Q: The target is a DNA-binding MarR family transcriptional regulator from Frigoribacterium.

Target sequence: MTTPTLSTRPRHMTRSNTAPDPTPAAAPSLDGGAGHDAGVGPDSVTGFMQAFGVAQMRAETLMKIVAADHGIGVSDLRALYFVHGGTDVTPRELAAYLDLSSGSVTSLVDRMTDAGFLDRAAHPSDRRSSVLVIAPDGVALIEGEIGYYLEVFDGLASRPELAVVTTALAELATSMTRHAAARSAGTSSASA

Starting minibinder: MSEEEIRRILEREAYPYMKLFLKVFSRMLKKYKDDPEARELLERLEEMEKIVEEAEKENADEEVVVELQKKLAPVLIDVVRFLLRK

Structure prediction before any mutation:
């Protein structure tokens, strides 16, 4: 059984998406004690939670590989996505998004500007401040990687079930937002 | 920070992500501007982009964000199907 558990793993490896999991050869049933429910197979809430967790781990692994292929870190890649999709993104907004200090974001922006992925421009409505814009090499990076992602979703693109899955994921995201906000407010400023 | 303020921060994270796909797919479709199907898809993407930008400016809540994602999905699926044929 490779359950985790517990596996926790540890804090050291606590980011589930990056930790390699041991994989045994002889696996017990995934549904453990549910064999009597022949008509209620793996479409249960538990099966969805497991599938979502695995997809999350794989998406994080792919993001690490993509960043490494371009000689940048995962935070650098997330910064590119956020700036390209955003409007009038300030360094302060980027720091909040990445959960980084202002000094760390300044270093990230300097590094990304030197690499030709980002630029700074004057804020359109406040000339005393600056915004971040994606540079042409950053656009090329993002567009190439989005094109690759189309191949990852190729087999799924024609599935009629996508509408149901989209709705389930949207409802899950709403639930996660509410719970995260409630927990963060209850712990005071620890998460803010 | 209050629960509502934290919730609004989390909800706003969805807008850059949605706009990223709209921007990237629009640029990819412009390579095929002589194809009538690509032109129709571009119009649908541009309409969605305006709706998303207006919702973002109004700080629309997560229920609106969820409805936008649902409306955007079929447009994006059609775009993906077109691009994969190319």

A: Every structure and every effect on binding here is a computed prediction, not a measurement.

Q: What do the binder mutations M to L at position 1, R to T at position 7 and P to Y at position 16 do to affinity?

A: They reduce predicted affinity. Y16 keeps the target's F82 and reaches Y81 and Y97, but leaves G85 and G86, where the proline rests. Positions 1 and 7 lose faint contacts, and binder E62 loses its hydrogen bond to target T174. No single mutation can be blamed.

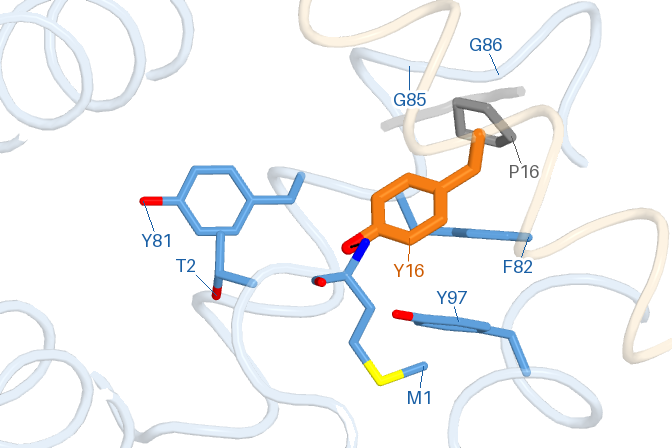
P to Y at position 16 near target Y81, F82, G85, G86 and Y97, with the old side chain gray, the new one orange and target residues blue. These views use one predicted model apiece and draw its polar contacts as dashes; the text follows the consensus of the predictions, so the two can differ.

Q: Does E to W at position 3 strengthen the binder's hold?

A: No, predicted binding gets weaker. E3 lies against target A181 and A182, whereas tryptophan finds no lasting partner, and binder I6 comes away from target A181, S184 and A185. The ring may be too bulky for these closely approaching helices.

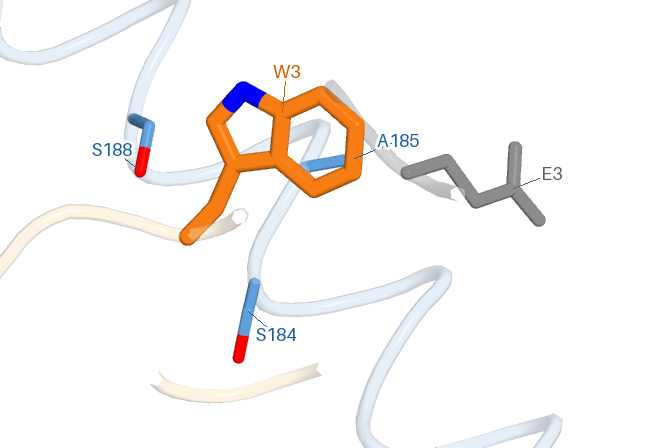
E to W at position 3 near target S184, A185 and S188, with the old binder laid onto the new pose.

Q: Does the variant with K to R at position 19, F to N at position 25 and L to K at position 84 outperform the running best?

A: No, it is predicted to fall far short. Asparagine gives up the phenylalanine's packing against target I146 and L150. K84 forms a salt bridge with target D154 but also leaves L150, and R19 trades a hydrogen bond to target T87 for one to the G85 backbone. Uncovering the hydrophobic patch is a plausible cause.

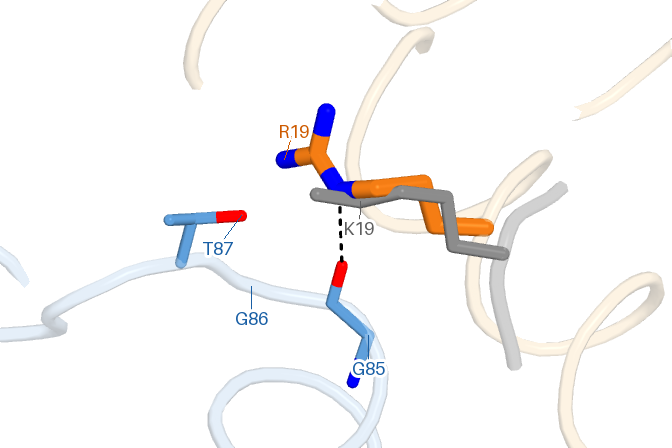
K to R at position 19 beside target G85, G86 and T87.

Q: What does F to L at position 21 do to affinity?

A: It lowers the predicted affinity. F21 only grazes target I146, and leucine makes no stable contact. Contacts also shift near the start of the binder's first helix, so the ring may help position that helix, though its small direct contact explains little.

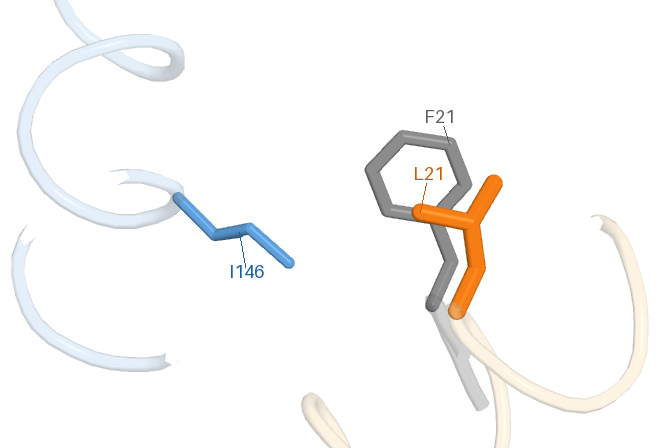
F to L at position 21 near target I146.

Q: Do I to T at position 6, V to Y at position 24 and K to H at position 70 strengthen binding?

A: No, modelled binding weakens. Y24 keeps target E143 and I146 and adds L150, but binder V80, L83 and L84 all lose L150, suggesting that the ring displaces them. T6 loses target A185, while H70 replaces packing against target T167 with a hydrogen bond.

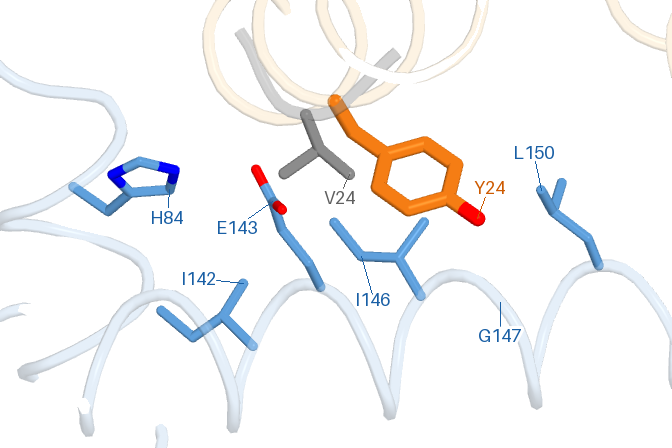
V to Y at position 24 among target H84, E143, I146 and L150.

Q: Does the variant with E to Q at position 3, R to A at position 27 and E to M at position 56 beat the running best?

A: No, it underperforms in the prediction. Alanine is too short and uncharged to keep the arginine's salt bridge with target E143, and the contact with V139 goes too. Neither Q3 nor M56 settles against the target. The lost charge pair may matter, but this round does not isolate it.

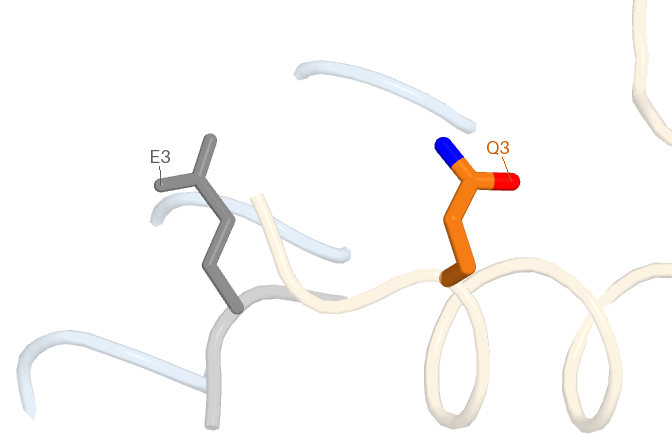
E to Q at position 3, with the old binder laid onto the new pose and no target residue close enough to draw.

Q: How do I to L at position 6, F to L at position 21 and M to I at position 28 affect affinity?

A: They leave predicted affinity about the same, so they are not kept. L6 holds target A181 but not S184 or A185. L21 again loses target I146, but I28 now packs there, which may offset the cost of L21 alone.

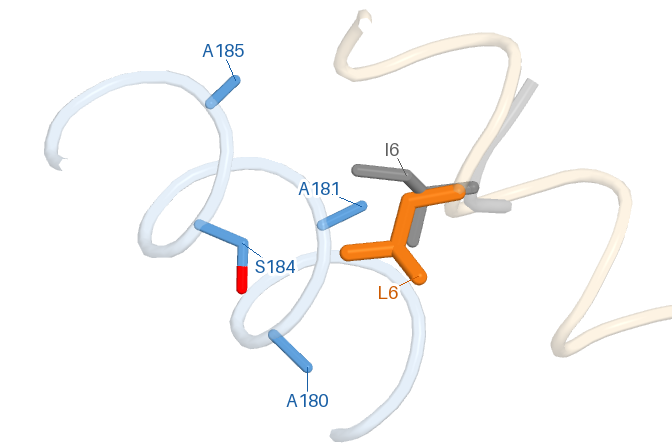
I to L at position 6 near target A180, A181, S184 and A185.

Q: Do I to M at position 6, E to A at position 56 and K to R at position 70 tighten the hold?

A: No, it is predicted to loosen. R70 leaves target T167 for a salt bridge with E171, M6 keeps only target S184, and A56 loses a faint contact with target T87. A new salt bridge evidently does not guarantee a net gain.

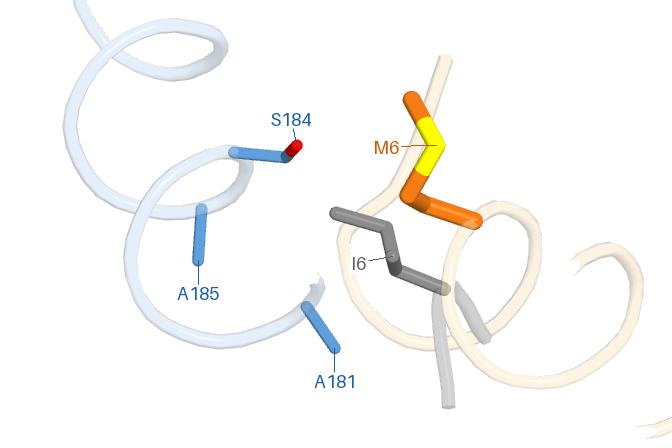
I to M at position 6 near target A181, S184 and A185.

Q: Does the variant with P to L at position 16, R to N at position 81 and L to W at position 84 outperform the running best?

A: No, its computed binding is far weaker. N81 lacks the arginine's hydrogen bond to the target's A157 backbone, and W84 shifts off target L150 toward F153 and A157. L16 exchanges target G86 for Y81. Losing two anchors on the binder's third helix may explain the drop.

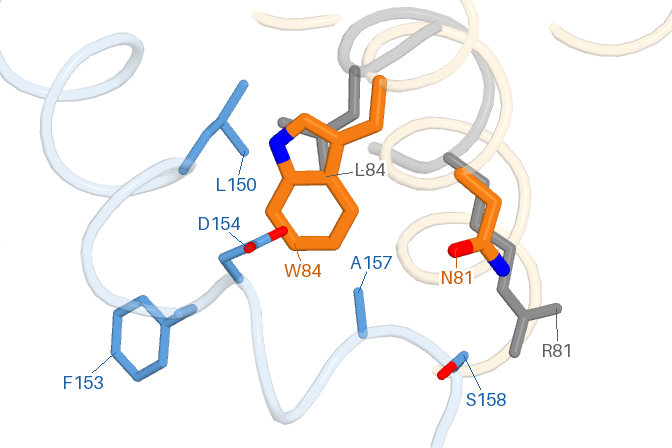
L to W at position 84 and R to N at position 81 near target L150, F153, D154 and A157.

Q: What does P to A at position 16 do to affinity?

A: It raises predicted affinity, and this design replaces the start as the running best. A16 stays against target F82 and G85, though not G86. Binder R12 now packs against target F82, hydrogen-bonds to the T87 backbone and forms a salt bridge with E93. Alanine restores the backbone hydrogen-bond donor that proline lacks, so a more regular helix may bring R12 into place.

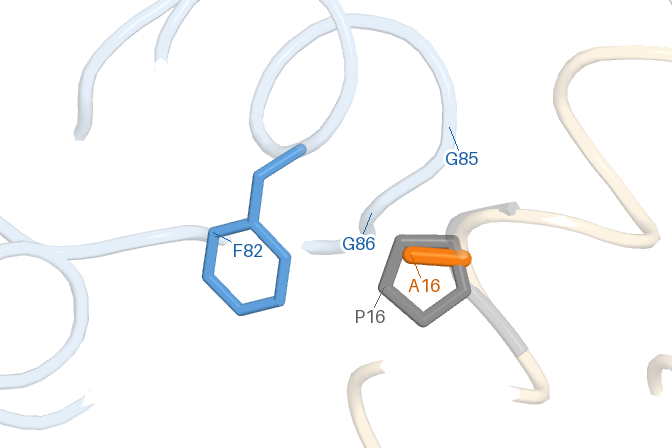
P to A at position 16 beside target F82, G85 and G86.

Q: Does E to D at position 63 strengthen binding?

A: No, predicted binding stays roughly where it was, and the mutation is set aside. Neither acidic side chain engages the target consistently here.

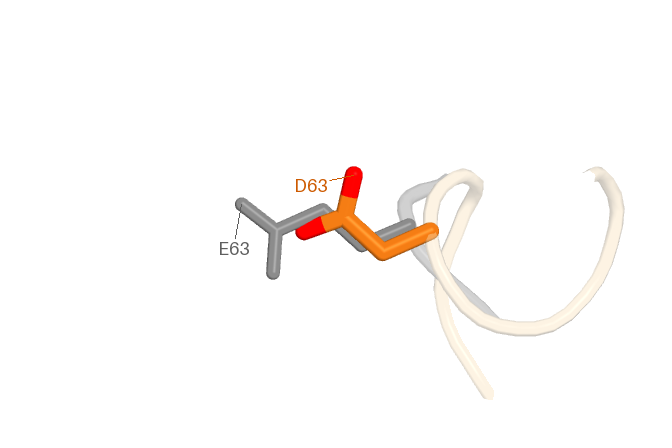
E to D at position 63, with no target residue close enough to draw.

Q: Does the variant with E to A at position 3, E to D at position 63 and V to L at position 66 beat the running best?

A: Yes, it is predicted to bind better, and all three carry forward. Valine only brushes target A170, E171 and T174, while the longer leucine sits against them, probably filling a gap. D63 now forms a salt bridge with target R178, and A3 keeps target A181. Since D63 is neutral alone, any benefit from it seems to depend on its companions.

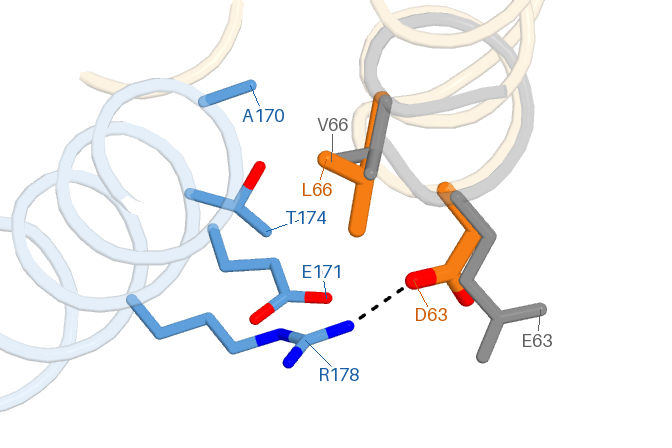
V to L at position 66 and E to D at position 63 near target A170, E171, T174 and R178.

Q: What do Y to N at position 15, E to Y at position 56 and R to W at position 81 do to affinity?

A: They sharply reduce predicted affinity. W81 lies against target A157 and S158 but loses the arginine's hydrogen bonds to the backbone of A157 and R159. Neither N15 nor Y56 has a steady target partner. Arginine probably suits the exposed carbonyls at the end of this target helix, although both of its replacements come with other mutations.

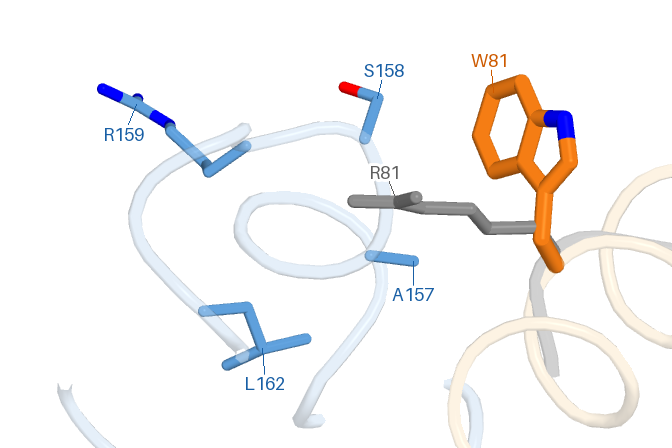
R to W at position 81 near target A157, S158, R159 and L162.

Q: Do K to G at position 19, E to D at position 56 and V to T at position 79 strengthen the hold?

A: Yes, modelled binding strengthens, and all three join the running best. The direct contacts do not explain it: G19 loses the lysine's hydrogen bond to target T87, D56 still only skims T87, and position 79 stays off the target. Elsewhere, binder K57 gains contact with T87 and binder E62 gains hydrogen bonds to target T174 and T177, hinting at a small repositioning.

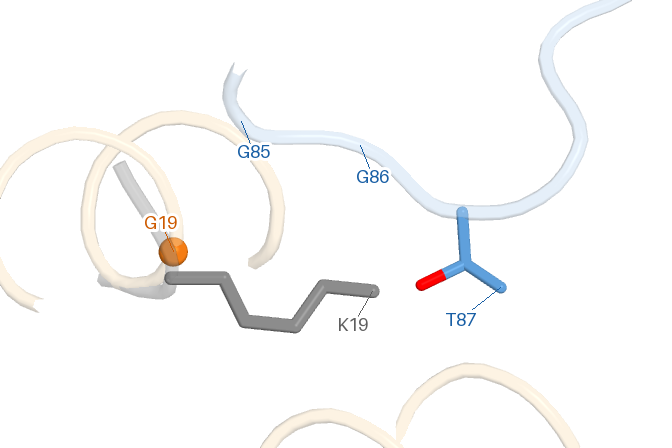
K to G at position 19 beside target G85, G86 and T87.

Q: Does the variant with E to I at position 62 outperform the running best?

A: No, predicted performance is on par, so E62 stays. Isoleucine loses the hydrogen bonds to target T174 and T177 but still rests against both, suggesting that nonpolar packing can stand in for those bonds.

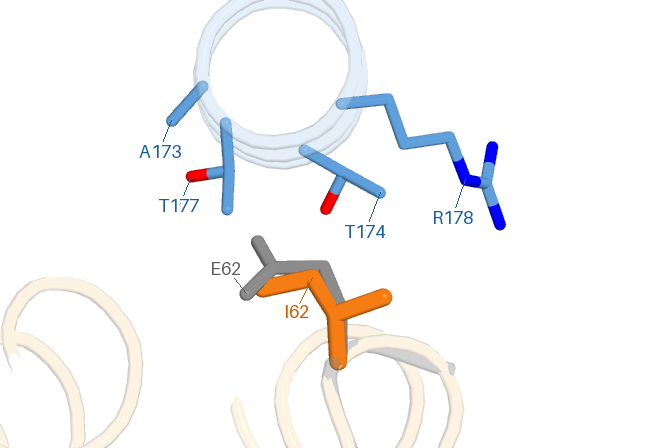
E to I at position 62 near target A173, T174, T177 and R178.

Q: Which design is best overall?

A: The binder carrying A3, A16, G19, D56, D63, L66 and T79. It is predicted to bind far better than the start, with a confidently modelled interface.

Its sequence: MSAEEIRRILEREAYAYMGLFLKVFSRMLKKYKDDPEARELLERLEEMEKIVEEADKENADEDVVLELQKKLAPVLIDTVRFLLRK

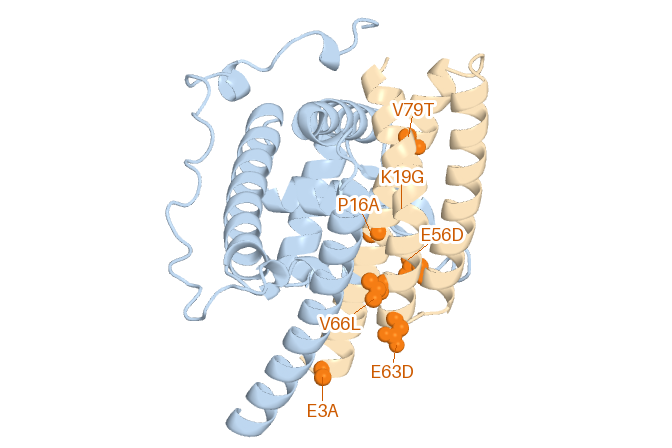
The whole final complex, with the target pale blue, the binder pale orange and side chains that differ from the start as orange spheres.

Q: What does this target want from a binder?

A: The predictions favor hydrophobic cover for target I146 and L150, supplied by binder F21, V24, F25, V80, L83 and L84. Along the target helix from L162 to A181, they favor small or aliphatic side chains, as in binder A3, I6, L10, L66, A73 and I77, with glutamate or isoleucine at position 62. Alanine suits position 16, the only gain traced to a single mutation.

Around that packing, the favored design pairs binder R12, R27, D63 and K70 with target E93, E143, R178 and E171, respectively, and keeps binder R81 on the target backbone. The predictions argue against tryptophan at binder position 3 and leucine alone at 21. Less certainly, because the mutations come in groups, they disfavor bulkier residues at 16, 24 and 84, polar ones at 25 and 84, and giving up the arginines at 27 and 81.